# Designing a nanobody against a short-chain dehydrogenase

The target is a short-chain dehydrogenase from Bradyrhizobium.

Target sequence: MSGELRNCNVVITGASAGVGRAAAHRFARAGARVGLIARDADALNDVKGELEGLGGAGFVAPADVSNPDEVFAAADSIVRQFGPIDVWINDAMVTVFSPVWKTSRA

Starting nanobody, numbered sequentially along the chain: QVQLVESGGGLVQAGGSLRLSCAASGFTSPIYNTYWYRQAPGKEREWVAAIIPSDGTTEYADSVKGRFTISRDNAKNTVYLQMNSLKPEDTAVYYCYVLSGGAYWGQGTQVTVSA

Computed backbone of the complex, before any changes:
Amino acid sequence: MSGELRNCNVVITGASAGVGRAAAHRFARAGARVGLIARDADALNDVKGELEGLGGAGFVAPADVSNPDEVFAAADSIVRQFGPIDVWINDAMVTVFSPVWKTSRA
Amino acid sequence: QVQLVESGGGLVQAGGSLRLSCAASGFTSPIYNTYWYRQAPGKEREWVAAIIPSDGTTEYADSVKGRFTISRDNAKNTVYLQMNSLKPEDTAVYYCYVLSGGAYWGQGTQVTVSA
Repeated sequence: MSGELRNCNVVITGASAGVGRAAAHRFARAGARVGLIARDADALNDVKGELEGLGGAGFVAPADVSNPDEVFAAADSIVRQFGPIDVWINDAMVTVFSPVWKTSRA
Repeated sequence: QVQLVESGGGLVQAGGSLRLSCAASGFTSPIYNTYWYRQAPGKEREWVAAIIPSDGTTEYADSVKGRFTISRDNAKNTVYLQMNSLKPEDTAVYYCYVLSGGAYWGQGTQVTVSA
């Protein structure tokens, strides 16, 4: 039951506070590896420590989320660290990705 | 609807060349980071190459450096993988993986390299 998301790679933008930080905790309790994207590197380091205490893993990738180039450079660092991202969460949208042959969406 | 379609795979003899394409449709913005992965029967999926438009970076796994070249045609929203000097150990299903407002996998294209 714990660790049901072991080997699941999650990226969360806005991860330093609020809903994003809470989402990071939930994924970490399930054993996920969480890439943390926000501007405040110190806050992200605090979140990383919290995730590790919950049984998951965190990777701090600071970026100005209003700047797509910074976000995608940060995402590349997470892909290098953890491998392909399975779940991408931002303030307005959650994208859950599985192998294309398993998804029901066109 | 975002779709990624790989093409260009096939059967080729060792030493030969193939050019894979990853064509994107349904994206509302240009494709950002693009990666090629491959998976041989009975093995875990492994990274092959990456192109990161934000800084122009291209990167390659050690096993393909000097033989494979990743490139991008922004006008066509298509990324290519030129594979030269192919070896039997390059036999695999090749997948493109794209980060663009989300994360997306193509269906894959089979490359078979005979001795």

Every structure and binding effect here is a computational prediction, with no laboratory measurement behind it.

## CDR3 and its neighbors

What happens when the nanobody trades two CDR3 tyrosines through Y97→S and Y104→R? Y97 rests on the target's P84 and hydrogen bonds to its I85 backbone, while Y104 lies against the target's F97. The pair is predicted to diminish binding sharply, so the starting nanobody remains the parent sequence, the one to build on. No reliable pose emerges, but serine is probably too short to replace Y97's contacts.

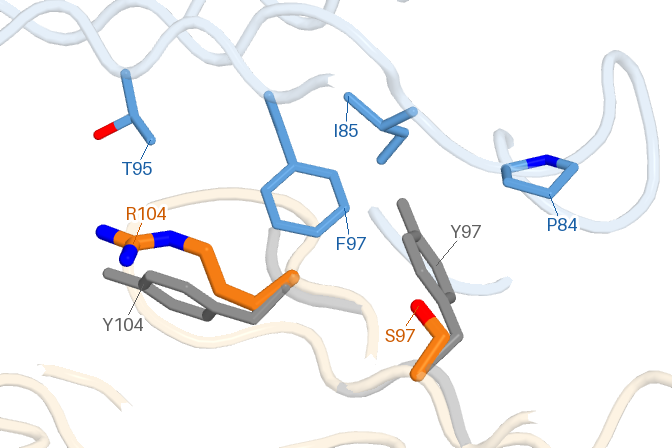
Y97→S and Y104→R are overlaid on the parent's pose near target P84, I85 and F97, with old side chains gray, new ones orange and target residues blue. Throughout, dashed lines are the polar contacts of just the one model drawn; the text counts only contacts that most of the models share.

How do E59→K, S100→D and Y104→V fare? E59 forms a salt bridge with target R80, S100 grazes target F72, and Y104 meets target F97. Predicted binding is greatly diminished, and the nanobody's placement is uncertain. Lysine may repel R80, though the new acid or the missing ring could also be responsible.

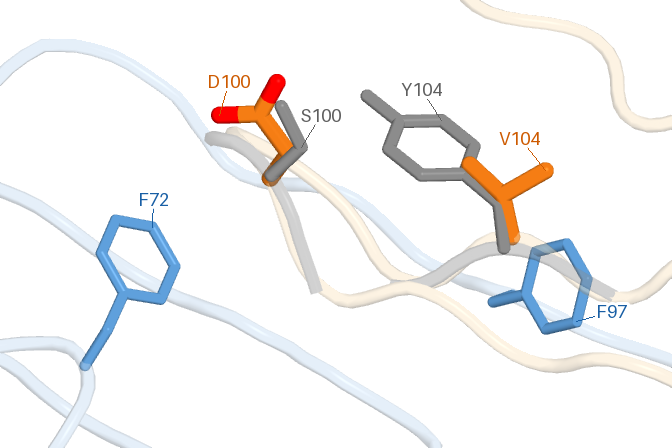
Y104→V and S100→D are overlaid on the parent's pose beside target F72 and F97.

What about T57→D, L99→V and S100→R? L99 nestles among the target's F72, I85 and W88, whereas S100 only brushes F72 and T57 has no steady partner. Together, they are predicted to diminish binding severely. With no dependable structure, one guess is that the shorter valine underfills this hydrophobic patch.

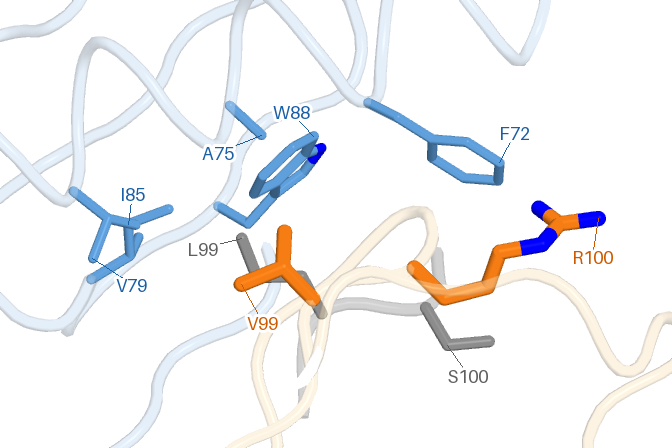
L99→V and S100→R appear with target F72, I85 and W88.

## Around the target helix

How does the interface respond to Y32→R, N33→L and E59→D? In CDR1, Y32 covers target P68 and F72, and N33 both touches F72 and hydrogen bonds to its backbone. E59 pairs with target R80. These substitutions are predicted to diminish binding. In a shifted pose, D59 keeps the salt bridge, R32 touches F72 but not P68, and L33 meets F72 and target D76 without the hydrogen bond. The nanobody's I52 also leaves D76. Those losses plausibly outweigh leucine's new packing.

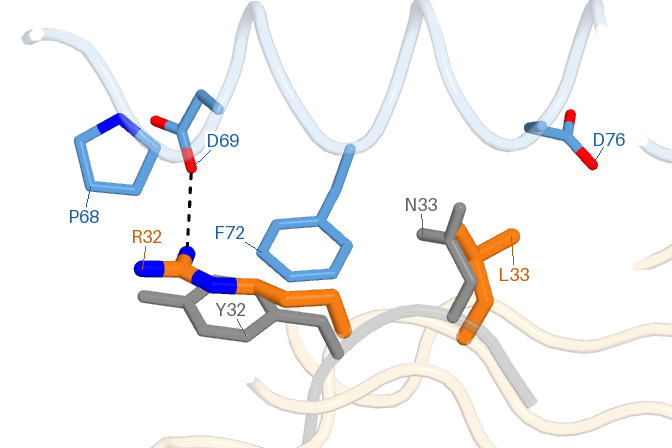
N33→L and Y32→R are shown with target P68, F72 and D76.

What comes of L99→E with A103→S? L99 sits among target F72, I85 and W88, and A103 skims target I85 and F97. The combination is predicted to diminish binding steeply, leaving no trustworthy pose. Burying a charge among hydrophobic side chains is costly, which makes glutamate the likelier cause.

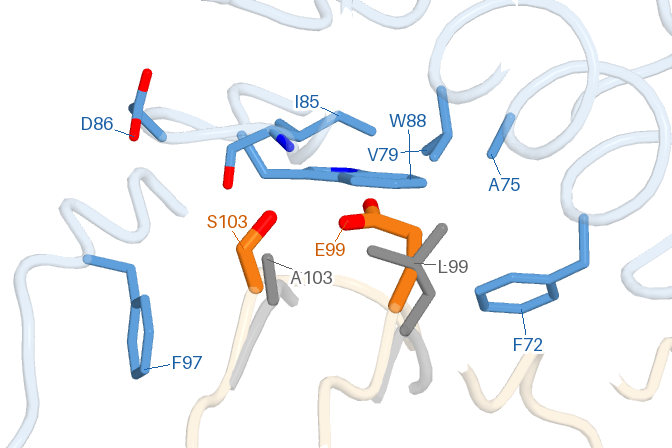
L99→E and A103→S are overlaid on the parent's pose near target F72, I85, W88 and F97.

What if I52→H and S100→Y bring in two rings? I52 leans on target D76, and S100 lightly touches target F72. Modelled binding is much diminished, with no clear docking arrangement. Either ring might crowd the helix, but their effects cannot be separated.

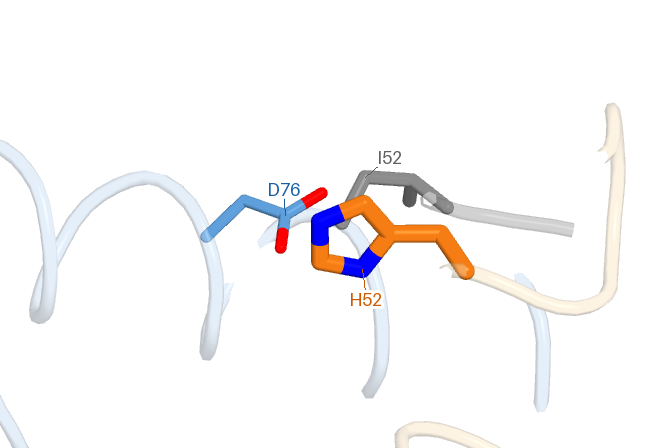
I52→H is shown beside target D76.

Where do Y32→L, E59→L and A103→I lead? Y32 contacts target P68 and F72, E59 pairs with target R80, and A103 just reaches target I85 and F97. The trio is predicted to diminish binding heavily. No convincing complex forms in the model, suggesting that extra hydrophobicity does not make up for the shapes and interactions removed.

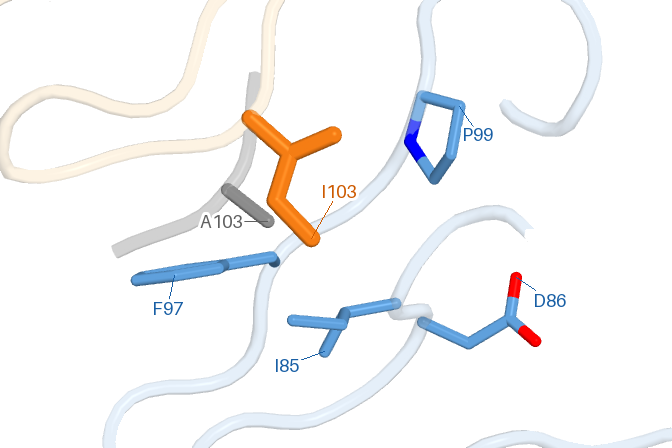
A103→I appears near target I85, D86, F97 and P99.

## Between the helix and the target's P84 loop

What is the effect of two close chemical swaps, N33→D and Y97→F? N33 hydrogen bonds to the target backbone at F72, and Y97 does so at target I85 while resting on P84. They are predicted to diminish binding drastically. The pose is unresolved, but both remove a side-chain hydrogen bond donor, which the target backbone may need as a partner.

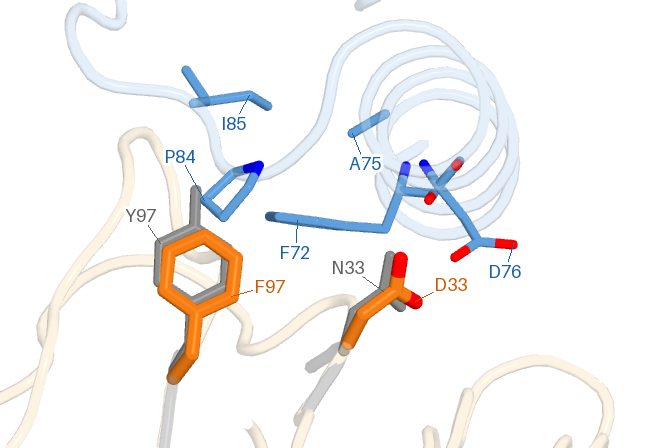
Y97→F and N33→D are overlaid on the parent's pose near target F72, P84 and I85.

How does a design with Y35→H and Y97→S compare? Y35 hydrogen bonds to target D76 and touches target V79, while Y97 holds target P84 and I85. Computed binding is sharply diminished, and no pose can be trusted. Both replacements are polar, but they probably lack tyrosine's reach.

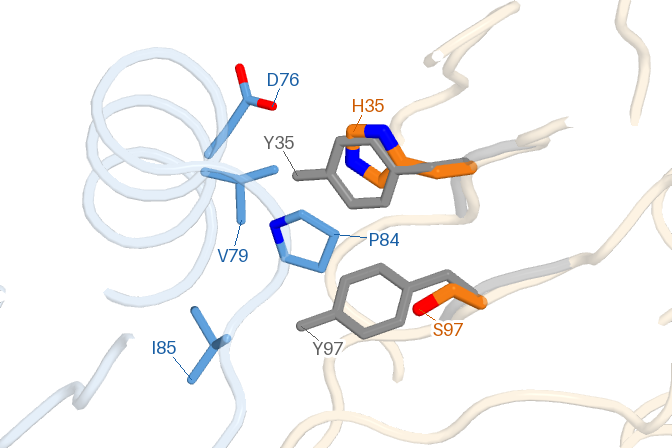
Y35→H and Y97→S are overlaid on the parent's pose near target D76, V79, P84 and I85.

What follows from S100→L and Y104→Q? S100 brushes target F72, and Y104 lies against target F97. This pair is predicted to diminish binding greatly, without a reliable structure to explain it. Leucine may crowd the loop, or glutamine may be a poor stand-in for an aromatic ring.

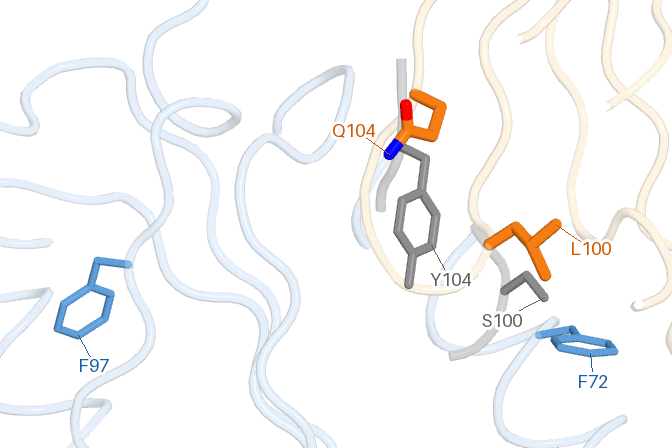
S100→L and Y104→Q appear beside target F72 and F97.

And N33→M with Y97→V? The original side chains hydrogen bond to the target backbone at F72 and I85, respectively. Predicted binding is severely diminished, and the docking is uncertain. Neither nonpolar replacement can supply the same bond, a plausible cost. The parent sequence is still the starting nanobody.

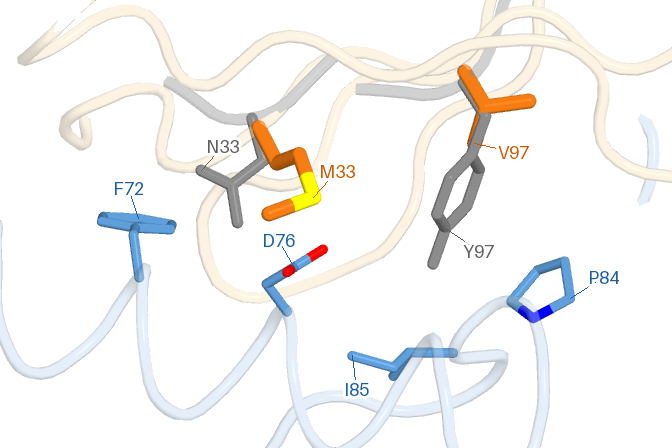
N33→M and Y97→V are overlaid on the parent's pose near target F72, P84 and I85.

## CDR2 and the surrounding loops

What do D55→G and E59→Y do? D55 has no steady target contact, and E59 makes the salt bridge to target R80. They are predicted to boost binding, and this design becomes the parent sequence. G55 still has no steady partner, and Y59 only grazes target D76 and R80. As the pose shifts, the nanobody's I31 and P53 replace Y32 and L99 against target F72, and Y97 gains packing with target I85. Contacts at the substituted sites do not explain the gain; glycine's flexibility may let CDR2 settle differently.

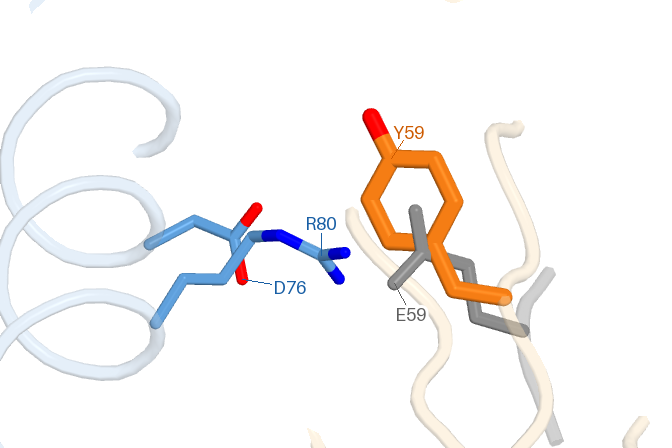
E59→Y is shown with target D76 and R80.

What happens when CDR3 takes on G101→N and G102→W? Both glycines skim target W88, and G101 also brushes target N90. The substitutions are predicted to diminish binding steeply and are not kept. No dependable pose results, perhaps because the loop needs flexibility or has no room for tryptophan.

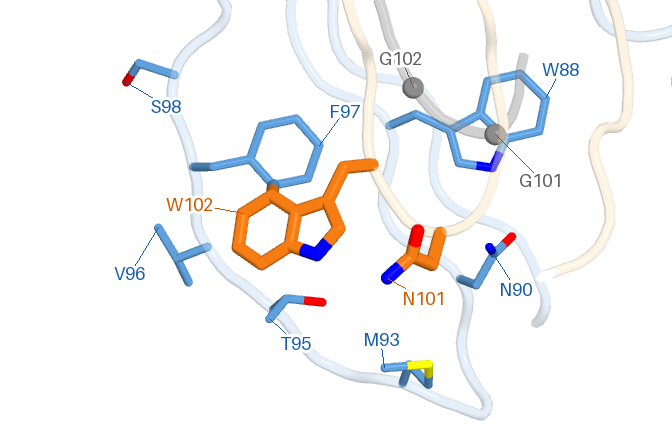
G102→W and G101→N appear near target W88, N90 and F97.

How about two serines, I52→S and G101→S? I52 contacts target D76, and G101 lightly touches target W88 and N90. Predicted binding gets a boost, so both join the parent sequence. S52 now meets target F72, while S101 only grazes W88. The nanobody moves, bringing Y32 against target P68, V71 and W88, while I31 leaves F72 and Y97 loses its packing with target I85. The broader seat for Y32 may help, though neither serine can take the credit alone.

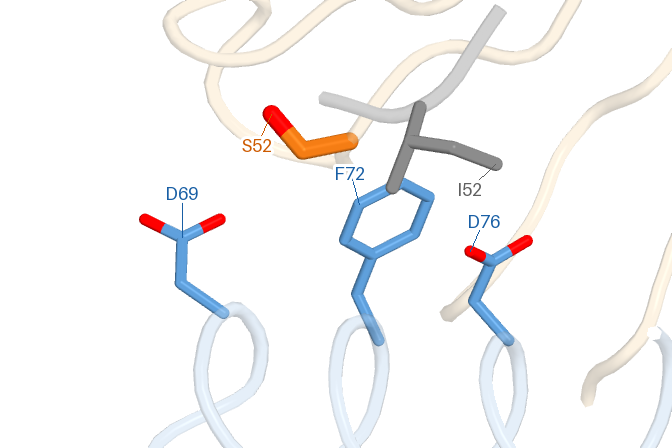
I52→S is shown with target D69, F72 and D76.

What if P53→T is combined with two reversions, S52→I and Y59→E? All three outgoing residues touch target F72, and P53 also touches target P68. The set is predicted to boost binding and becomes the new parent sequence. In another shifted pose, I52 regains target D76, E59 regains its salt bridge to target R80, and T53 settles against target D69 and A73. The backbone of the nanobody's S54 hydrogen bonds to D69, and Y35 adds packing with D76. Y32 trades target V71 and W88 for F72, which the nanobody's T57 leaves. Replacing rigid proline may let CDR2 follow the helix more closely, although that substitution is not tested alone.

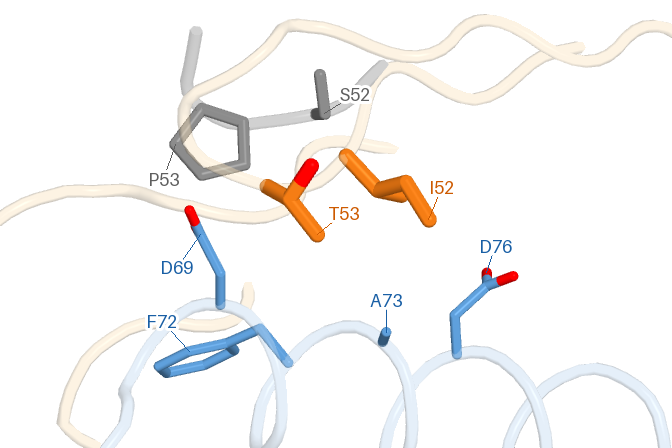
P53→T and S52→I appear near target D69, F72, A73 and D76, with the earlier nanobody overlaid on the new pose.

How do the small polar side chains of Y32→S and I52→T fare? Y32 covers target P68 and F72, and I52 leans on target D76. They are predicted to diminish binding sharply, with no reliable pose, and the parent sequence stands. Since position 52 accepts serine in an earlier background, losing the Y32 ring is the likelier cause.

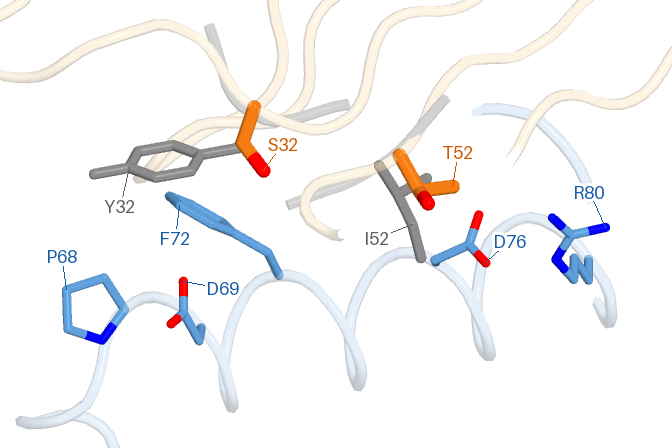
Y32→S and I52→T are shown with target P68, F72 and D76.

## The whole interface

The best design carries P53→T, D55→G and G101→S, which together are predicted to boost binding greatly over the starting nanobody. Its interface is modelled with confidence.

Its sequence is: QVQLVESGGGLVQAGGSLRLSCAASGFTSPIYNTYWYRQAPGKEREWVAAIITSGGTTEYADSVKGRFTISRDNAKNTVYLQMNSLKPEDTAVYYCYVLSSGAYWGQGTQVTVSA

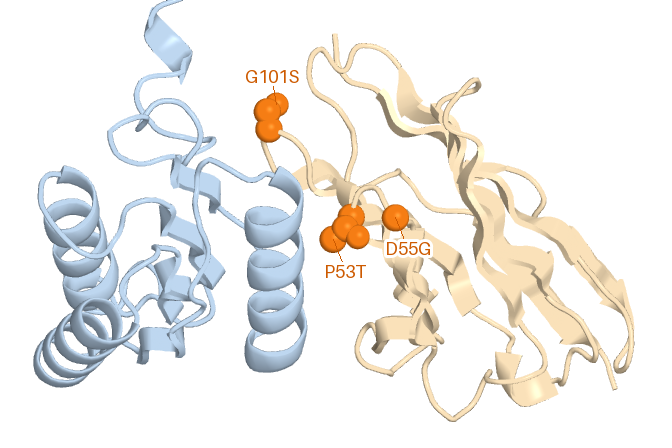
The final complex shows the target in pale blue and the nanobody in pale orange, with side chains that differ from the start as orange spheres.

The predictions favor a binder that holds both the target's helix from P68 to R80 and the adjoining patch of P84, I85 and W88. Against the helix, that means an aromatic Y32 over target P68 and F72, with hydrogen bond donors at N33 and Y35 for the target's F72 backbone and D76. In CDR2, they favor the small, polar T53 and S54 beside target D69, followed by glycine. A hydrophobic I52 and an acidic E59 meet target D76 and R80, although both positions accept alternatives in some designs.

On the adjoining patch, the favored nanobody keeps Y97, with a ring for packing and a hydroxyl for hydrogen bonding, and a hydrophobic L99 among target F72, I85 and W88. Its framework residues Y37 and W105 add support against target P84.

The predictions disfavor designs that remove the donors at nanobody positions 33 and 97, replace the tyrosines at 32, 35 or 104, shorten or charge L99, or add bulk at 100 or 102. Every design changes several residues at once, so these preferences are inferred from combinations.